The target is a lectin, a carbohydrate-binding protein, from Pseudomonadota; the chain used here may be a single domain of it. The site is a patch of strands and loops, approached by a 126-residue nanobody.

Target sequence: MTNTLTPGQSLSKTQSIRSNNNGYELVLQEDGNLVLYRTIDMKALWASGTNGKAASRVIMQGDGNLVLYGYENHCSNPLWSSNTADHPSSYLILQDDGNLVIYYPKDPTWSSNTAS

Starting nanobody: QVQLQESGGGLVQAGGSLRLSCAASERLSSDYVIGWFRQGPGKEREFAAAIIWGGYRAYYADSVKGRFTISRDNDKNTVYLQMNSLKPDDTAVYYCAAMRLEVGYSATDENDYKYWGQGTQVTVSS

Computed backbone of the complex, before any changes:
Amino acid sequence: MTNTLTPGQSLSKTQSIRSNNNGYELVLQEDGNLVLYRTIDMKALWASGTNGKAASRVIMQGDGNLVLYGYENHCSNPLWSSNTADHPSSYLILQDDGNLVIYYPKDPTWSSNTAS
Amino acid sequence: QVQLQESGGGLVQAGGSLRLSCAASERLSSDYVIGWFRQGPGKEREFAAAIIWGGYRAYYADSVKGRFTISRDNDKNTVYLQMNSLKPDDTAVYYCAAMRLEVGYSATDENDYKYWGQGTQVTVSS
């Protein structure tokens, strides 16, 4: 069980990610709703509101947008998104404090200093 | 309007097993939570187990974890509570309850459940 979706990773229906302390779980449910649960009492903390829709998967896209796709005419169609495009290489993390966050890796952490 | 009917209660020796059933009067949508609560003699009603109909997630109180298993049968609109390794402390009236899943609601909080069955008595003898 992992606590992140990195670029290109997705959840299909019934799949989930879980915080490292196991206190929180984000589930793409069979009913098409994406729901964040607190696991100690199964309190629903957040939801995409897409229950009853024909969801297929939620994907952390390389452009930084987290998108829940449905399926129509052999094509994916968006049902919900974080509206965070134009943030390349962002990743989703479910933190041990229960926050679900998309981080954009903007600042360099190391460089060869070889730019001319 | 959902109506719930429990069955399967009775007398059993310690160490024994029982299976409780909770039948719903109509097909439940996938956003329902079905929970089992119990009230022992002289005790307040407490959470035992729950299943999220559409999410495949079961949750258990610590006192029953590893001994009780909740499951569902979609064709019969029925939730089951398989109770193994029963102890005298498990003696209680067991209630089935249901609610629609909403943000801010908890599967362990009886006050969030809208529909309740009448209860079925489970007695575990020593």

Residues are numbered sequentially along each chain, without an antibody numbering scheme. Initially, the nanobody's CDR3 runs along target residues D41 to W46, CDR2 meets target E25, E30, Y37, I40 and M42, and CDR1 rests against target D31. All structures and effects on binding come from computation, not measurement. Each variant is built from, and compared with, the best design so far, called the incumbent. Substitutions are always in the nanobody.

## Variant 1: CDR2 and CDR3

With G54->N/G104->I/Y105->F, the modelled interface deteriorates sharply. In the incumbent, G54 grazes target Q29, E30 and D31, while G104 and Y105 form backbone hydrogen bonds with target A44. The variant cannot be placed reliably. A branched side chain at 104 may obstruct the close approach of the backbones, but no substitution is tested alone here.

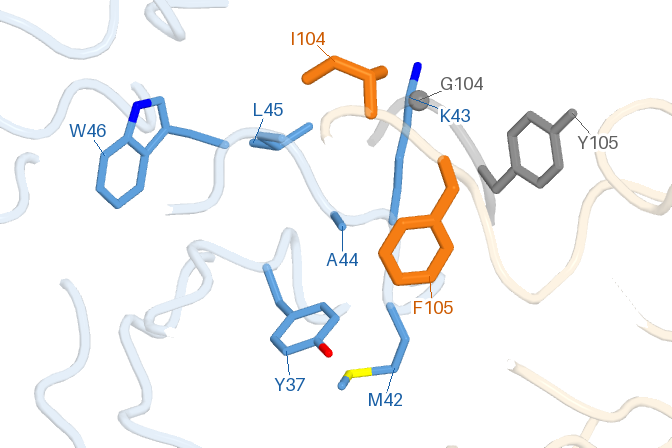
Y105->F and G104->I beside target Y37 and M42 to W46, with old side chains gray, new ones orange and target residues blue. Dashes in these pictures mark polar contacts in a single prediction; the text counts only contacts that most of the models share.

## Variant 2: position 59

Y59->H is expected to help binding and becomes the incumbent. Like the tyrosine, this CDR2 histidine hydrogen-bonds to the backbone of target I40 and lies against target M42. The smaller ring may fit more comfortably, although the unchanged contacts do not explain the gain.

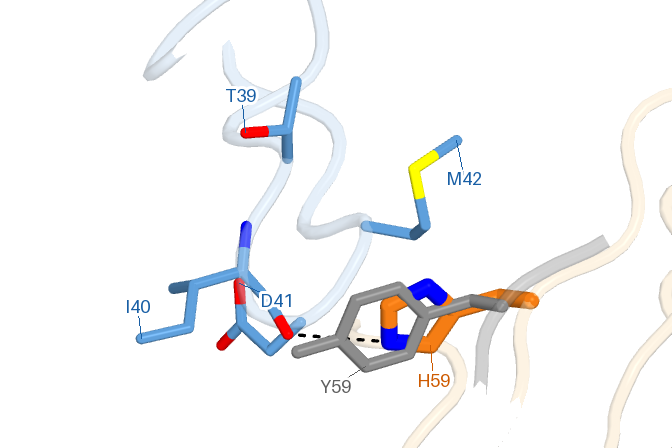
Y59->H with target T39, I40, D41 and M42.

## Variant 3: CDR3

G104->K/Y105->K/A107->R is far less likely to bind, by the model. The original residues pair their backbones with target A44 (from 104 and 105) and D41 (from 107); afterwards, no dependable binding mode is found. Long, positively charged side chains may crowd this segment or repel target K43.

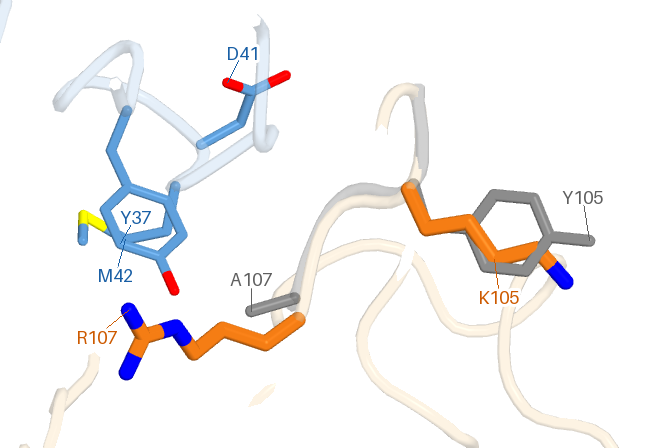
Y105->K and A107->R near target Y37, D41 and M42.

## Variant 4: position 31

D31->N leaves the modelled interface about as good as before, and the incumbent stays. This CDR1 aspartate only brushes target D31 and N51, and the asparagine brushes N51 alone. Nanobody G54 also loses a backbone hydrogen bond to target E30. Removing a charge at so peripheral a position brings no evident net benefit.

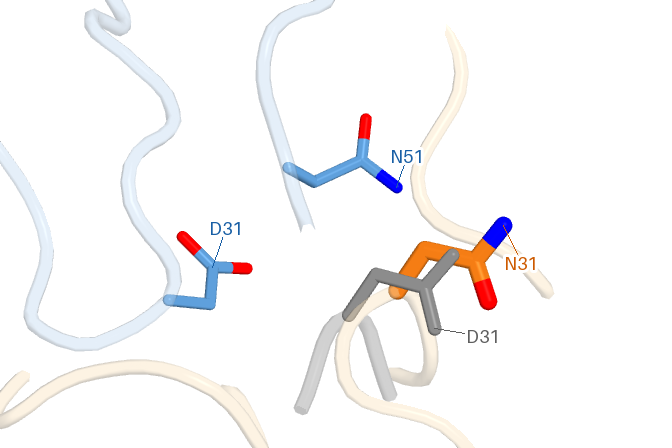
Nanobody D31->N beside target D31 and N51.

## Variant 5: CDR2 and CDR3

I52->L/G104->A/S106->W is expected to hurt binding severely. In the incumbent, I52 sits against target Y37, G104 pairs with target A44, and S106 hydrogen-bonds to target D41 while touching K43. The variant's placement is too uncertain to assign contacts. Tryptophan replaces a small hydroxyl-bearing side chain with a bulky ring, and alanine adds a methyl where the backbones meet; either could interfere.

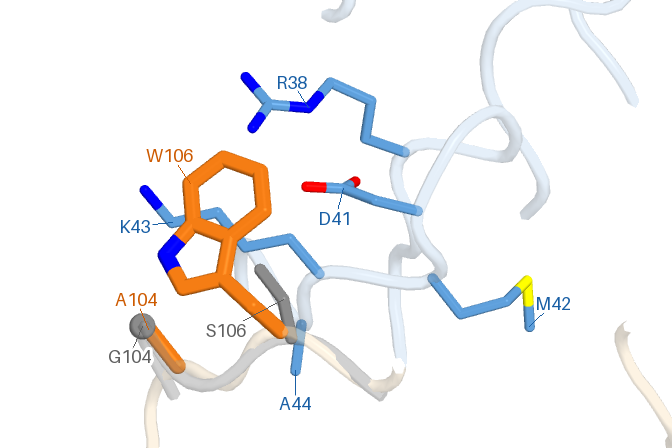
S106->W and G104->A laid onto the incumbent's pose, with target R38 and D41 to A44.

## Variant 6: position 57

R57->Y makes binding less likely, by the model, and is dropped. The CDR2 arginine forms a salt bridge with target E25 and leans on M42. Tyrosine keeps the M42 contact and adds target Y37, but cannot supply a positive charge. The extra aromatic packing apparently fails to compensate for the salt bridge.

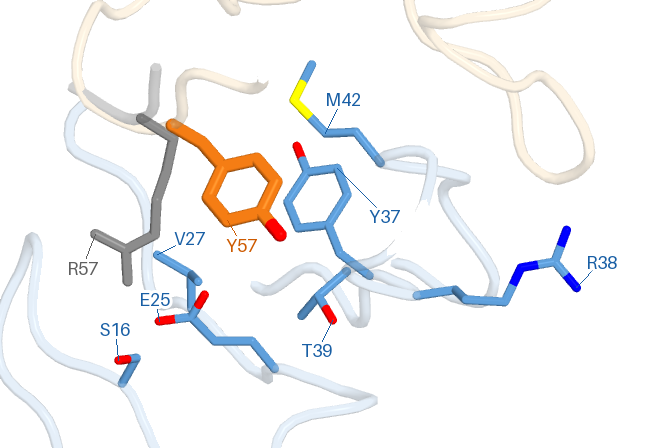
R57->Y among target S16, E25, V27, Y37, R38, T39 and M42.

## Variant 7: all three CDRs

The modelled interface deteriorates with D31->Y/Y56->F/A107->G. Y31 makes fuller contact with target N51, and the ring at 56 shifts from target T14 to E30. The backbone hydrogen bond from 107 moves from target D41 to M42, nanobody S106 loses its bond to D41, and nanobody A50 gains contact with M42. A loosened hold on D41 is a plausible cause, though the three effects cannot be separated.

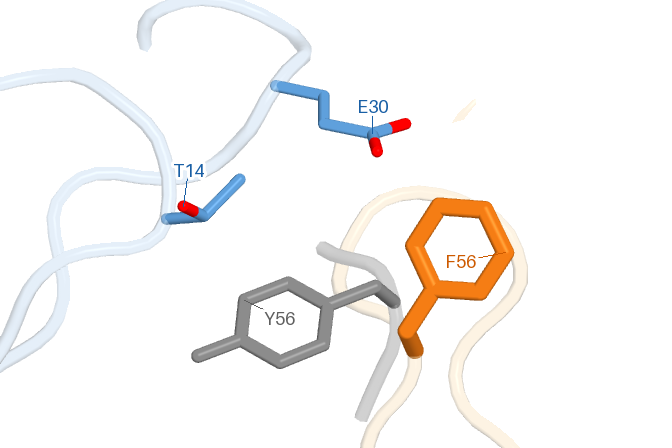
Y56->F with target T14 and E30.

## Variant 8: CDR1 and CDR3

For S30->M/G104->R/A107->L, the model rates binding as much less likely. S30 had rested on target D31, and G104 and A107 had made backbone bonds with target A44 and D41. All three small residues become larger, and no credible pose remains, consistent with limited room along the CDR3 contact.

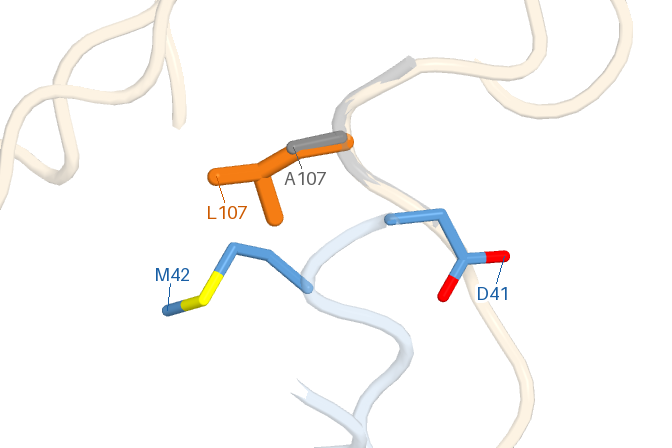
A107->L beside target D41 and M42.

## Variant 9: position 56

Y56->P improves the modelled interface and is carried forward. Whereas the tyrosine lay against target T14, proline lies against E30, and neighbouring nanobody G55 gains a backbone hydrogen bond to E30. Because proline restricts backbone rotation, it may hold this glycine-rich part of CDR2 in a shape suited to the target loop.

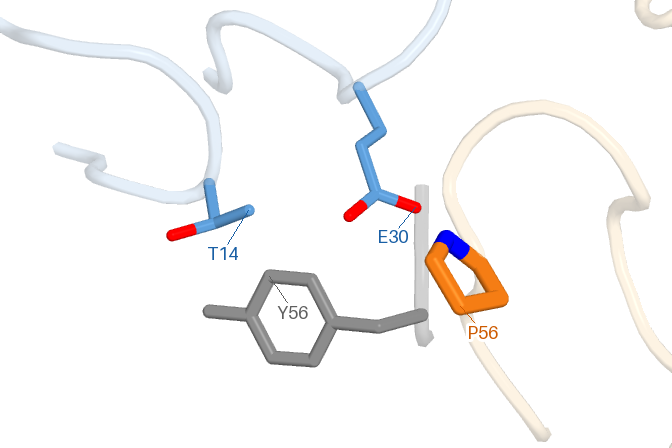
Y56->P with target T14 and E30.

## Variant 10: CDR1 and CDR2

L28->I/I52->R/H59->Y is expected to hurt binding greatly. Position 28 has no stable target contact with either residue. R52 keeps contact with target Y37, reaches M42 and hydrogen-bonds to Q29, while nanobody L101 meets target A44. However, G54 and G55 lose backbone bonds to target D31 and E30 respectively, and the restored Y59 touches M42 without bonding to I40. The long arginine may displace CDR2, but the variant also undoes a favourable substitution at 59.

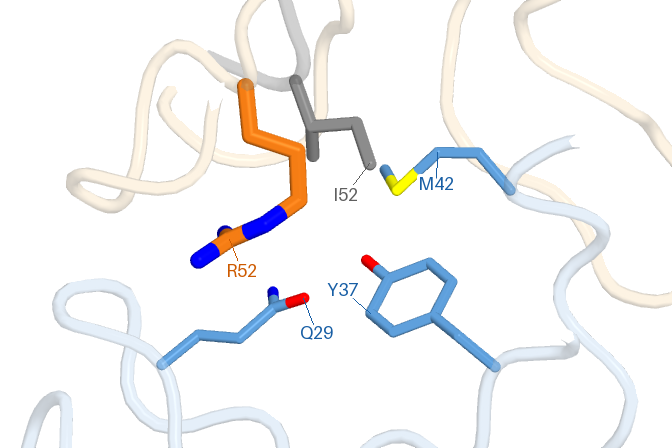
I52->R with target Q29, Y37 and M42.

## Variant 11: all three CDRs

Under S30->D/I52->V/G104->A, the modelled interface deteriorates drastically. The incumbent's S30 hydrogen-bonds to target D31, I52 contacts Y37 and G104 pairs with A44; the variant has no trustworthy pose. Aspartate at 30 would face a like charge, and valine shortens the reach toward Y37. Replacement of G104 is common to every loss of pose so far, which implicates it without isolating it.

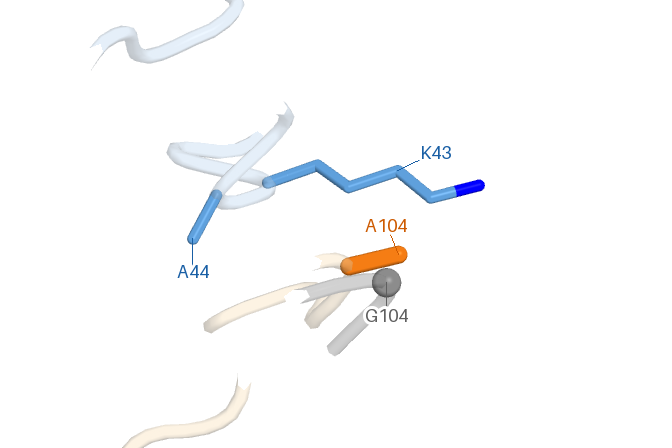
G104->A laid onto the incumbent's pose, beside target K43 and A44.

## Variant 12: position 54

By the model, G54->H is less likely to bind. Glycine makes backbone hydrogen bonds with target E30 and D31, whereas histidine merely skims E30, and nanobody G55 loses its bond to E30 as well. The turn probably needs the compactness or backbone freedom of glycine to approach this target loop.

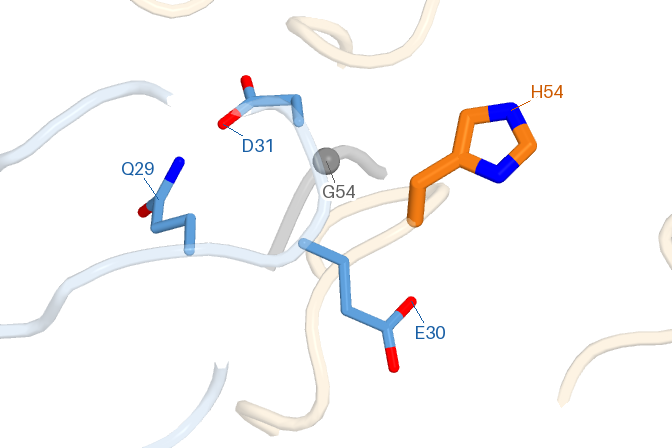
G54->H near target Q29, E30 and D31.

## Variant 13: position 31

D31->T has no appreciable predicted effect and is not retained. Aspartate and threonine both make only glancing contact with target N51. Together with the asparagine result, this suggests that the charge at 31 matters little.

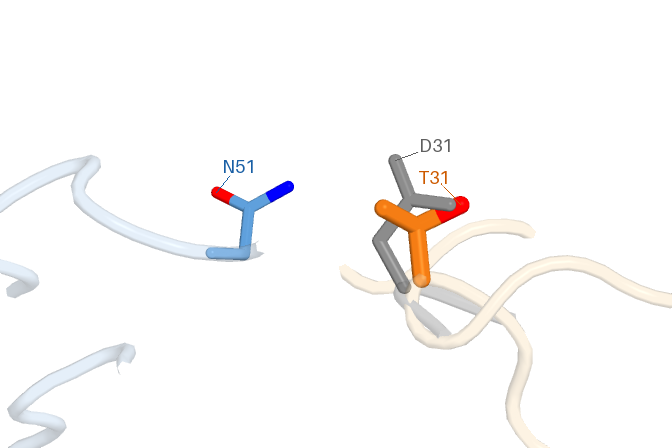
Nanobody D31->T beside target N51.

## Variant 14: CDR2 and CDR3

G54->Y/P56->S/Y105->S is expected to hurt binding. Y54 loses the backbone bonds to target E30 and D31, S56 has no lasting target contact, and G55 no longer bonds to E30. S105 preserves the backbone bond to target A44, so that interaction does not require a ring. Nanobody V103 loses target L45, while R57 gains a bond to the target T14 backbone and L101 contacts A44. The disturbed CDR2 turn is a likely contributor, as in variant 12.

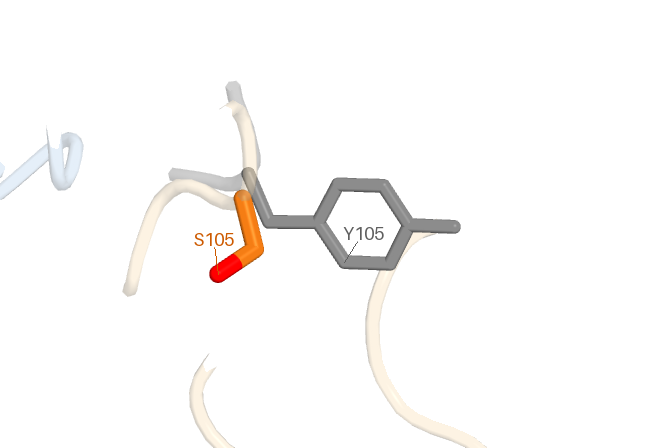
Y105->S, with no target residue close enough to be drawn.

## Variant 15: CDR1 and CDR3

L28->T/V103->I/D112->Y is more likely to bind, by the model, and replaces the incumbent. Isoleucine keeps the valine's contacts with target L45 and W46 and extends to A44, plausibly covering this hydrophobic patch more fully. Positions 28 and 112 have no persistent target contact before or after. They could still act indirectly, so I103 cannot be credited alone.

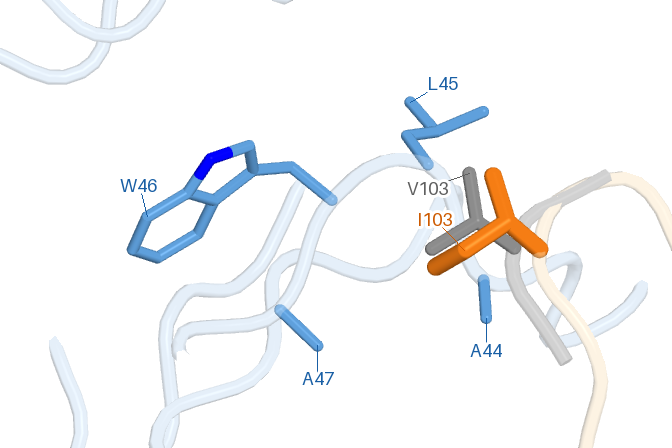
V103->I against target A44, L45, W46 and A47.

## Variant 16: position 107

After A107->G, the modelled interface deteriorates, and the incumbent stands. Glycine keeps the backbone bond to target D41 and adds one to M42. Nanobody A50 and I52 gain contact with target M42, and L101 with Y37, while R57 loses M42. These mostly added contacts do not explain the decline; greater loop flexibility might, and would also fit variant 7.

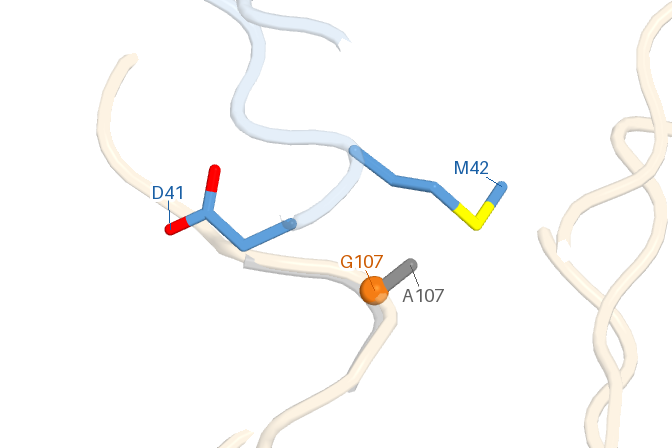
A107->G with target D41 and M42.

## The resulting design

The best design is variant 15, carrying L28->T/Y56->P/Y59->H/V103->I/D112->Y. It is far more likely to bind than the starting nanobody, by the model, and its interface is predicted with confidence.

Final nanobody: QVQLQESGGGLVQAGGSLRLSCAASERTSSDYVIGWFRQGPGKEREFAAAIIWGGPRAHYADSVKGRFTISRDNDKNTVYLQMNSLKPDDTAVYYCAAMRLEIGYSATDENYYKYWGQGTQVTVSS

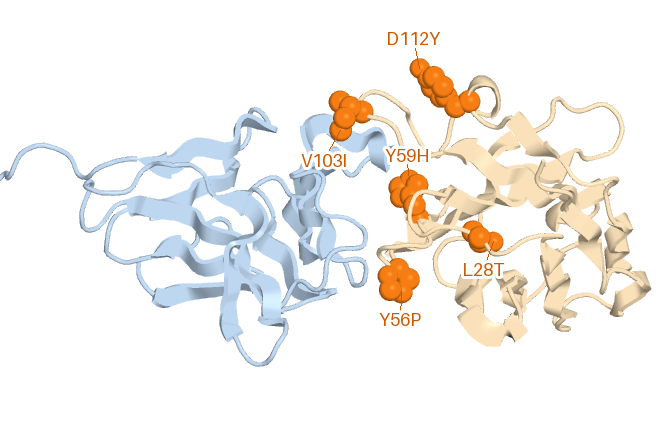
The whole final complex, with the target pale blue, the nanobody pale orange and side chains that differ from the start as orange spheres.

## What the target asks of a binder

The predictions favour close backbone pairing in two places. In CDR3, G104 and Y105 bond to target A44, and A107 to target D41, which S106 and T108 also contact. Glycine at 104, alanine at 107 and serine at 106 are the supported choices, with a branched hydrophobic residue such as I103 over target L45 and W46. In CDR2, G54, G55 and P56 fit against the target E30–D31 loop, aided by a salt bridge from framework R72 to E30.

Around these anchors, the model prefers arginine at 57 for target E25 and histidine at 59 for target I40 and M42. I52 against target Y37 and S30 bonding to target D31 are worth keeping, although neither was varied alone. Nanobody position 31 tolerates small polar replacements.

The predictions argue against bulky residues at 54, loss of the charge at 57, glycine at 107 and, on the evidence of combined substitutions only, any side chain at 104 or large ones at 106 and 107. Additional contacts do not by themselves make a better modelled interface, especially when they cost existing backbone hydrogen bonds.